The target was a DUF3788 domain-containing protein from Clostridia, or possibly one domain of it, with this sequence: MTELERVSHETMVFMRGKYRLDEMGDGKDELKFRQGKKTLLTVYTREDRFDFMIIFGKAEREAFETRREEFSPWVREVYDGSKTYHDGKWMMFGVDSVKRLEEIKPLILMKKRPNRKPPLEEKDFADGQRFAIHTDSYTADEITQAIL

The starting design was a 74-residue minibinder: MKLTESQKAMIIIKALDKLIKKLEKKGKKVDYDEGLFEQIFNEGVDLAFDFMKKLGKEGKELYEKIKKLLEELQ

The site lay largely on the target's strands, which presented aromatic and aliphatic side chains (Met53, Ile55, Tyr85, Trp90) and polar ones (Glu30, Lys32, Arg34, Lys38, Thr39). Loops added Lys37, His86 and Asp87, and helices added Glu60 and Lys111. The binder faced this surface with its first two helices and the loop between them. All structures and binding changes described here were computed, and none was measured experimentally.

## Mutant 1: positions 37 and 42

Methionine in place of Phe37, with aspartate in place of Asn42, was predicted to boost binding greatly. Both lay in the binder's second helix. Methionine kept contact with the target's Tyr85 and exchanged Asp87 for His86. Aspartate retained a hydrogen bond to the target's Thr39, lost one to Lys37 and added backbone-mediated bonds with Arg34 and Thr39. Its charge may have suited these basic surroundings, although either mutation could explain the gain. This became the working design.

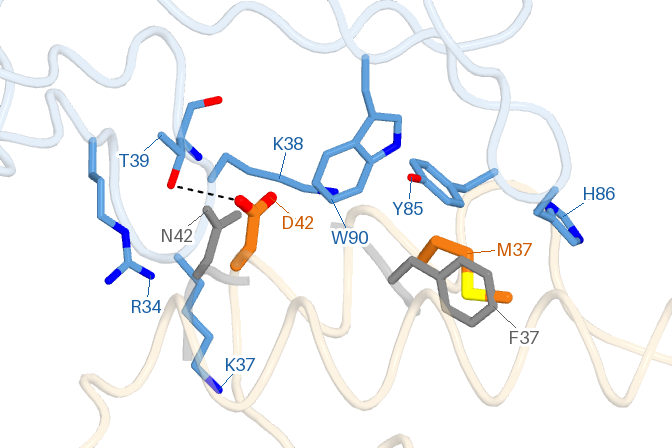
Asp42 and Met37 near the target's Arg34, Thr39, Tyr85 and Trp90, with old side chains gray, new ones orange and target residues blue. These views use one predicted model apiece and draw its polar contacts as dashes; a bond that most other predictions lack is treated as absent in the text.

## Mutant 2: position 32

Serine in place of Tyr32, in the binder's loop, brought a large predicted gain and was carried forward. Serine preserved the hydrogen bond to the target's His86 without the ring's packing. Meanwhile, the binder's Met37 gained contact with the target's Trp90 and a backbone hydrogen bond to Asp87, suggesting that the smaller residue let the second helix settle closer.

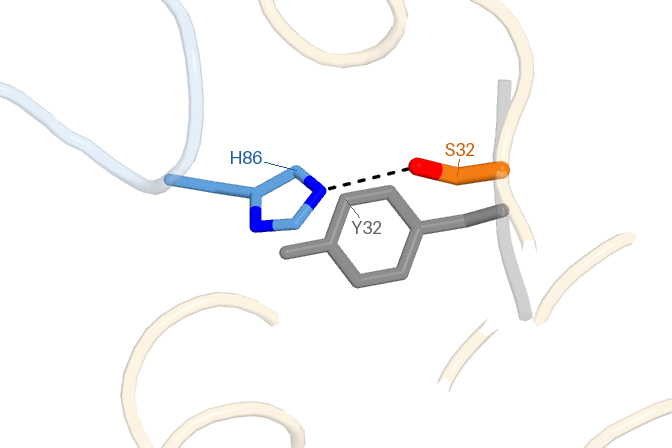
Serine replacing Tyr32 beside the target's His86.

## Mutant 3: positions 6 and 33

Isoleucine in place of Ser6 and serine in place of Asp33 were predicted to diminish binding sharply. No reliable binding pose emerged. The binder's Ser6, in the first helix, had hydrogen-bonded to the target's Glu30 and Lys32, which isoleucine's side chain cannot do. Loop residue Asp33 had only grazed the target's Asp87, making position 6 the likelier cause.

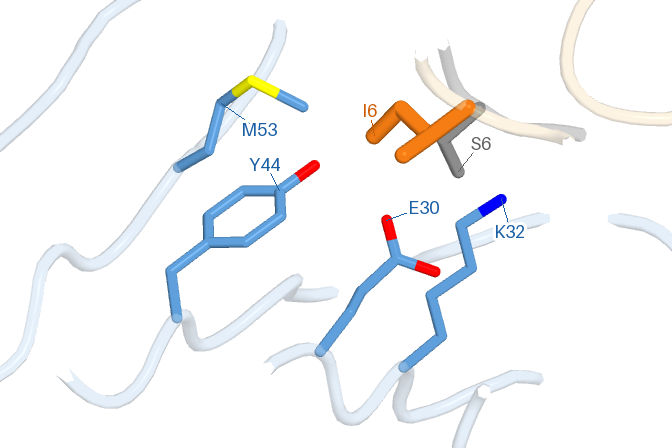
Ile6 overlaid on the earlier pose, near the target's Glu30 and Lys32.

## Mutant 4: positions 17 and 24

A large predicted loss followed from asparagine in place of Asp17 and proline in place of Glu24. The mutant could not be placed with confidence. Asp17 had rested against the target's Tyr85 and hydrogen-bonded to the His86 backbone, while Glu24 scarcely reached His86. Proline may have disrupted the first helix, though asparagine could also have contributed.

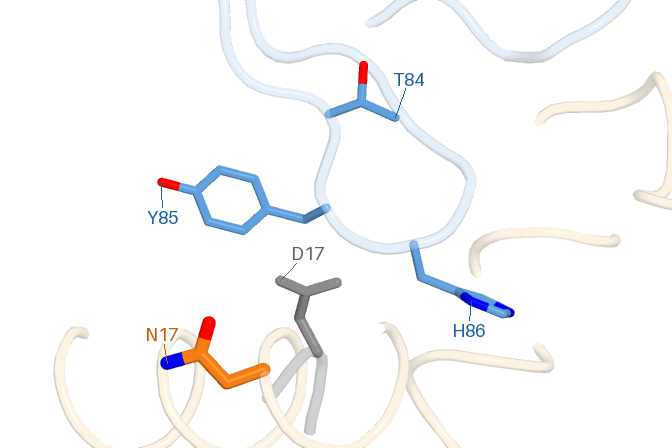
Asn17 superimposed on the earlier pose, beside the target's Tyr85 and His86.

## Mutant 5: positions 17 and 42

Phenylalanine in place of Asp17, paired with isoleucine in place of Asp42, gave a large predicted loss. The binding pose became uncertain. Both mutations removed side chains that had formed hydrogen bonds, to the target's His86 backbone and Thr39 respectively, and the hydrophobic replacements probably left those partners unsatisfied.

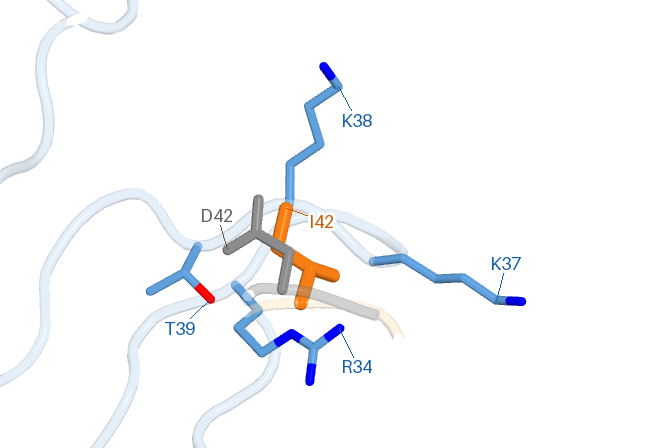
Ile42 laid onto the earlier pose, near the target's Arg34 and Thr39.

## Mutant 6: positions 37 and 43

With phenylalanine in place of Met37 and aspartate in place of Glu43, predicted binding fell steeply. Phenylalanine still met the target's Tyr85 and His86 but missed Trp90, perhaps because a rigid ring adapts less readily than methionine. Aspartate, in the second helix, stayed against the target's Lys37 and added a salt bridge to Arg34, which did not rescue the pair.

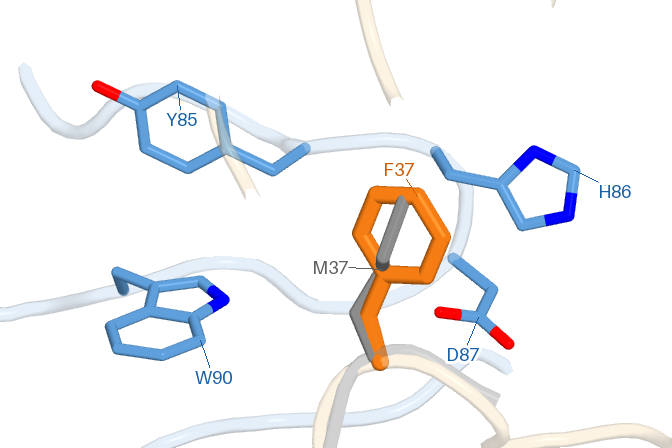
Phenylalanine replacing Met37 among the target's Tyr85, His86 and Trp90.

## Mutant 7: position 10

Tyrosine in place of Met10 was predicted to diminish binding. This first-helix position kept its contact with the target's Trp90, and tyrosine added packing and a hydrogen bond with Tyr85. The extra contacts did not explain the loss.

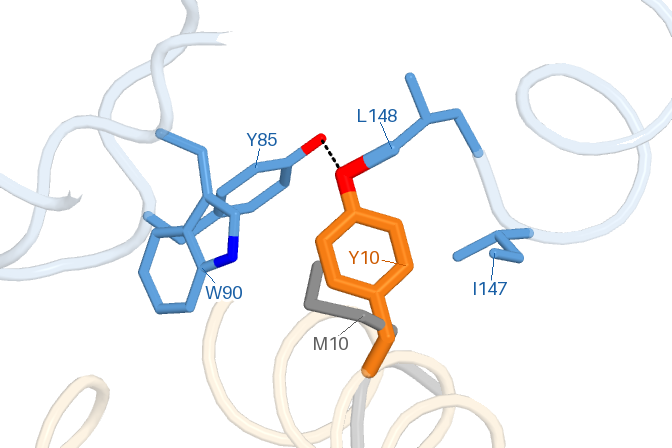
Tyrosine replacing Met10 near the target's Tyr85 and Trp90.

## Mutant 8: position 34

Proline in place of Glu34 produced a large predicted loss. No dependable pose remained, although the glutamate had only brushed the target's Lys58, Ala59 and Asp87. Proline may have restricted the binder's loop, which led into backbone contacts with the target's Asp87.

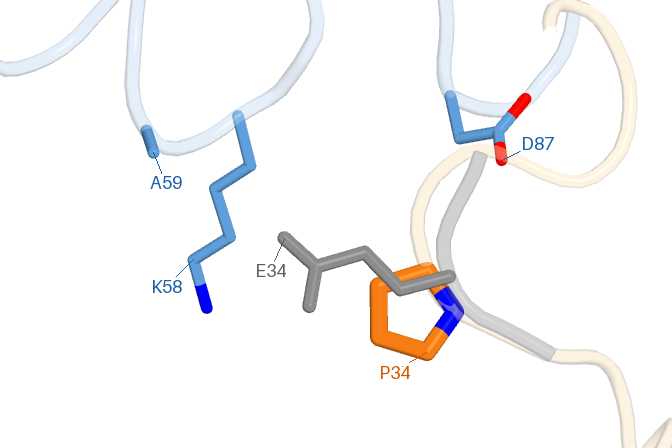
Pro34 overlaid on the earlier pose, near the target's Lys58, Ala59 and Asp87.

## Mutant 9: positions 14 and 41

Glutamine in place of Lys14 and lysine in place of Phe41 were predicted to diminish binding greatly. From the second helix, Phe41 had packed against the target's Lys32, Met53, Ile55 and Trp90. Lysine retained only Trp90, its charge probably unsuited to this largely hydrophobic patch. In the first helix, glutamine nearly lost Lys14's contact with the target's Tyr85, and the binder's Ser6 lost its hydrogen bonds.

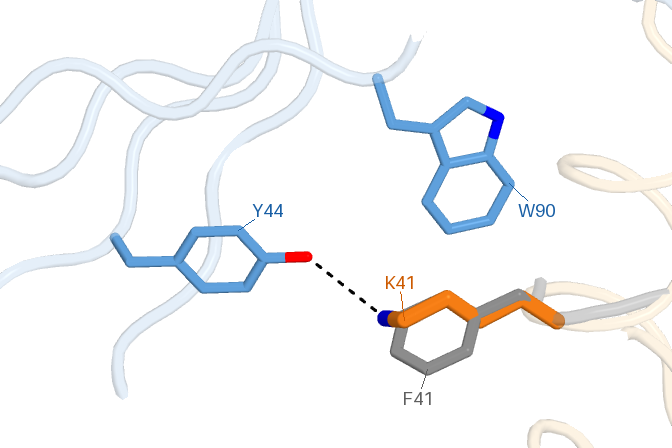
Lys41 near the target's Tyr44 and Trp90, with the old binder laid onto the new pose.

## Mutant 10: position 6

Glutamate in place of Ser6 caused a large predicted loss by itself. The complex could not be modelled confidently. Where serine had bridged the target's Glu30 and Lys32, glutamate was probably too long, and may also have been repelled by Glu30.

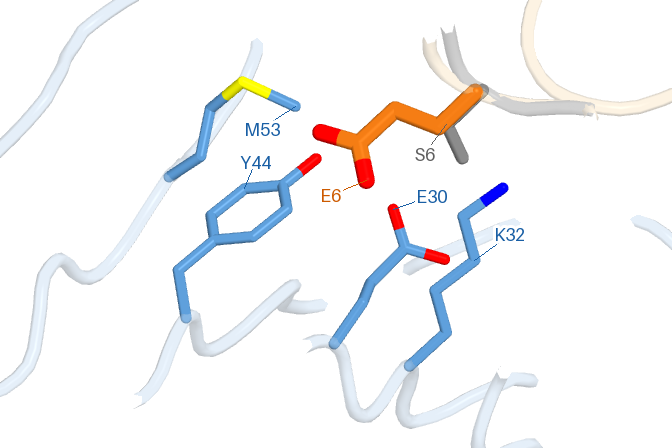
Glu6 superimposed on the earlier pose, beside the target's Glu30 and Lys32.

## Mutant 11: positions 32 and 41

Combining threonine in place of Ser32 with glutamine in place of Phe41 was predicted to diminish binding substantially. Threonine kept the hydrogen bond to the target's His86 and added packing. Glutamine still touched the target's Met53, Ile55 and Trp90, but met Lys32 through a backbone hydrogen bond instead of packing. A polar amide was plausibly a poor substitute for the ring, though neither mutation was tested alone.

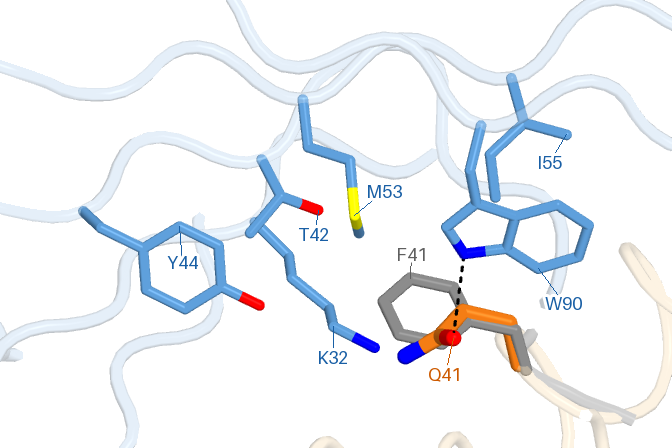
Glutamine replacing Phe41 among the target's Lys32, Met53, Ile55 and Trp90.

## Mutant 12: positions 14 and 17

Aspartate in place of Lys14 and serine in place of Asp17 led to a predicted loss. Both still lay against the target's Tyr85, serine kept the hydrogen bond to the His86 backbone, and aspartate gained a salt bridge to Lys83. The local contacts offered no explanation, although the binder's Met37 lost its backbone bond to the target's Asp87.

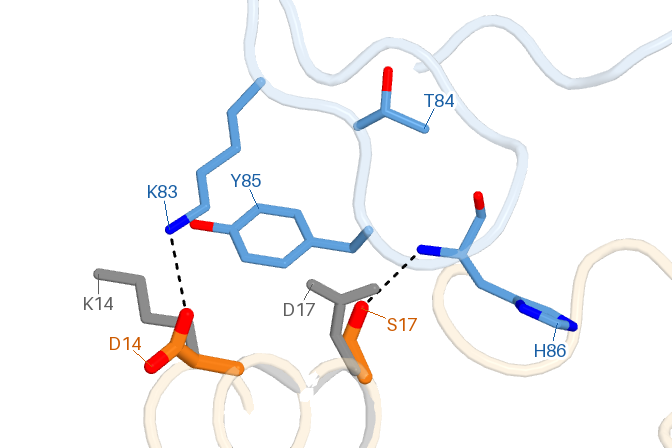
Asp14 and Ser17 near the target's Lys83, Tyr85 and His86.

## Mutant 13: positions 6 and 42

Predicted binding dropped sharply with aspartate in place of Ser6 and proline in place of Asp42. Aspartate engaged the target's Lys32 and Tyr44 but sat near the like-charged Glu30. Proline lost every hydrogen bond at position 42 and may have distorted the helix. The pose shifted, and the binder's Met37 lost contact with the target's Tyr85 and Trp90.

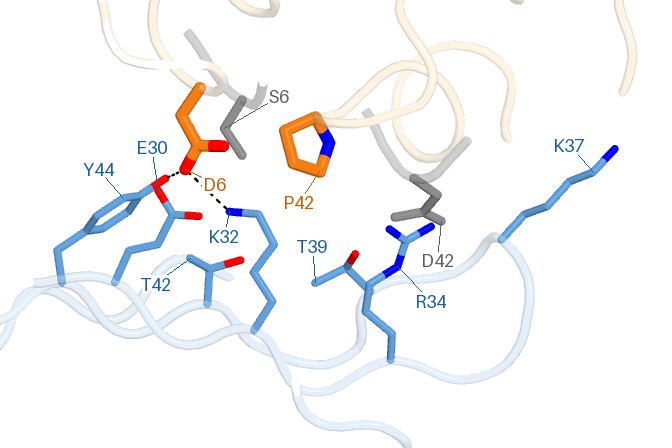
Asp6 and Pro42 with the target's Glu30, Lys32, Arg34, Thr39 and Tyr44.

## Mutant 14: positions 13 and 42

Glutamate in place of Ile13, together with methionine in place of Asp42, gave a large predicted loss. No trustworthy pose was found. Ile13, in the first helix, had packed against the target's Tyr85 and Trp90, where a charge would probably be costly. Methionine also lacked aspartate's polar group for bonding to the target's Thr39.

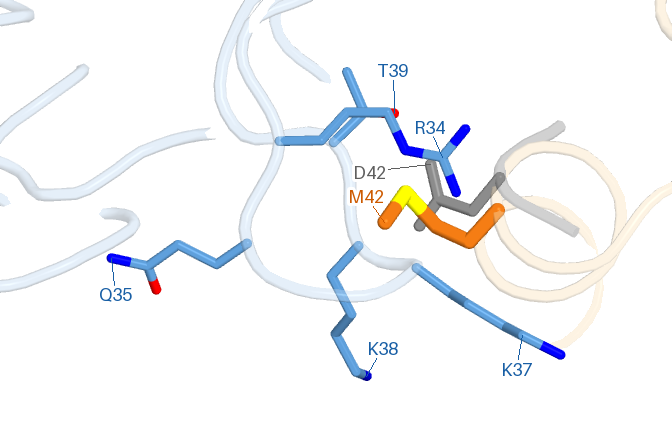
Met42 overlaid on the earlier pose, near the target's Arg34, Lys38 and Thr39.

## Mutant 15: positions 24 and 38

Aspartate in place of both Glu24 and Glu38 was predicted to diminish binding markedly. The binder's placement became unreliable. Glu24 was peripheral, but Glu38, in the second helix, had packed on the target's Ile55 and formed a salt bridge with Lys111, despite nearby Glu60. Aspartate may have been too short to do both.

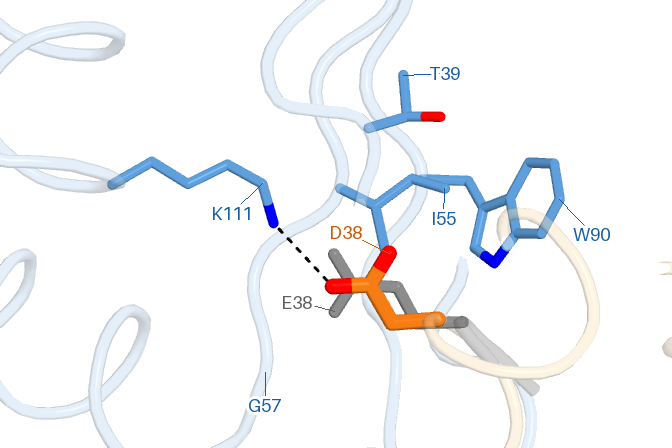
Aspartate replacing Glu38 near the target's Ile55 and Lys111.

## Mutant 16: positions 24 and 41

Isoleucine in place of Glu24 and leucine in place of Phe41 yielded a large predicted loss. Position 24 still only skimmed the target's His86, while leucine kept Trp90 but lost Lys32, Met53 and Ile55. The pose moved, and the binder's Ser6 lost its hydrogen bonds. Hydrophobicity alone seemed insufficient at position 41.

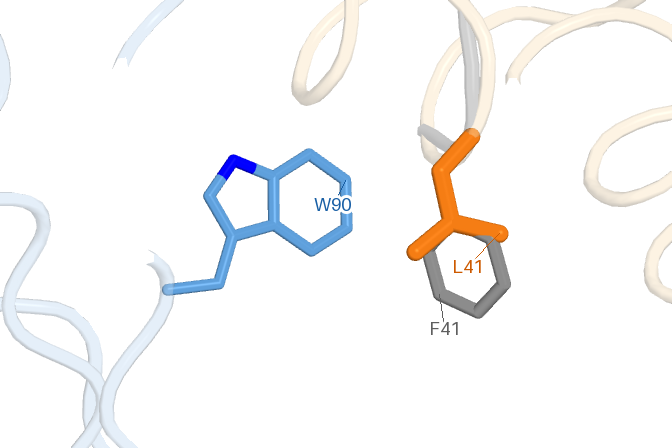
Leu41 beside the target's Trp90, with the old binder laid onto the new pose.

## Mutant 17: positions 42 and 43

Serine in place of Asp42 and valine in place of Glu43 were predicted to boost binding. Serine preserved the hydrogen bonds to the target's Arg34 and Thr39, and valine maintained the packing on Lys37. The binder's Glu38 newly contacted the target's Lys38 and the Thr39 backbone, and its Gln39 reached the target's Lys37. Smaller side chains may have allowed a closer approach, though their separate effects were unresolved. Both were retained.

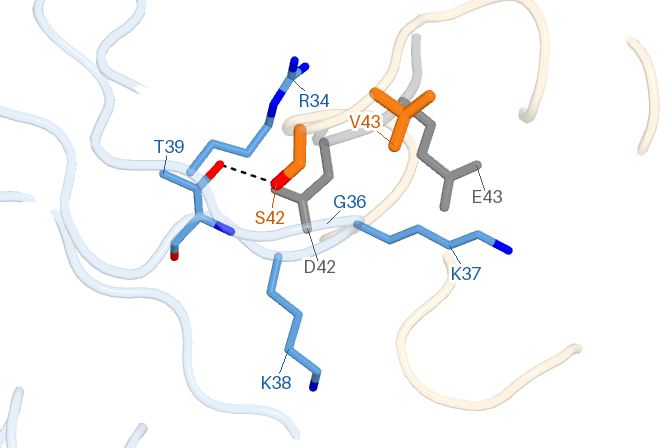
Ser42 and Val43 near the target's Arg34, Lys37, Lys38 and Thr39.

## The final design

Mutant 17 was the best design overall, with this sequence: MKLTESQKAMIIIKALDKLIKKLEKKGKKVDSDEGLMEQIFSVGVDLAFDFMKKLGKEGKELYEKIKKLLEELQ

It differed from the start at Ser32, Met37, Ser42 and Val43, and showed a large predicted gain in binding with a confidently modelled interface.

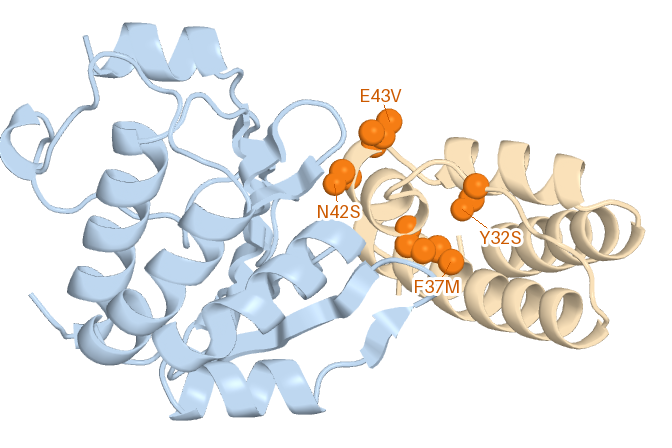
The final complex, with the target pale blue, the binder pale orange and side chains differing from the start as orange spheres.

The predictions favored a hydrophobic center, with binder Met10, Ile13 and Met37 against the target's Tyr85 and Trp90, and an aromatic ring at position 41 reaching Met53 and Ile55. Around it, they favored small hydrogen-bonding residues: binder Ser6 for the target's Glu30 and Lys32, binder Ser32 for His86, and serine or aspartate at position 42 for Thr39. They also supported keeping binder Glu38 within reach of the target's Lys111, and binder Lys14 and Asp17 along Tyr85.

The predictions disfavored charged or polar residues in the center, aromatic rings at binder positions 10, 32 and 37, larger or acidic residues at 6, hydrophobic residues at 42, and proline in the contacting helices or loop. Many of these preferences came from paired mutations and so remained inferences.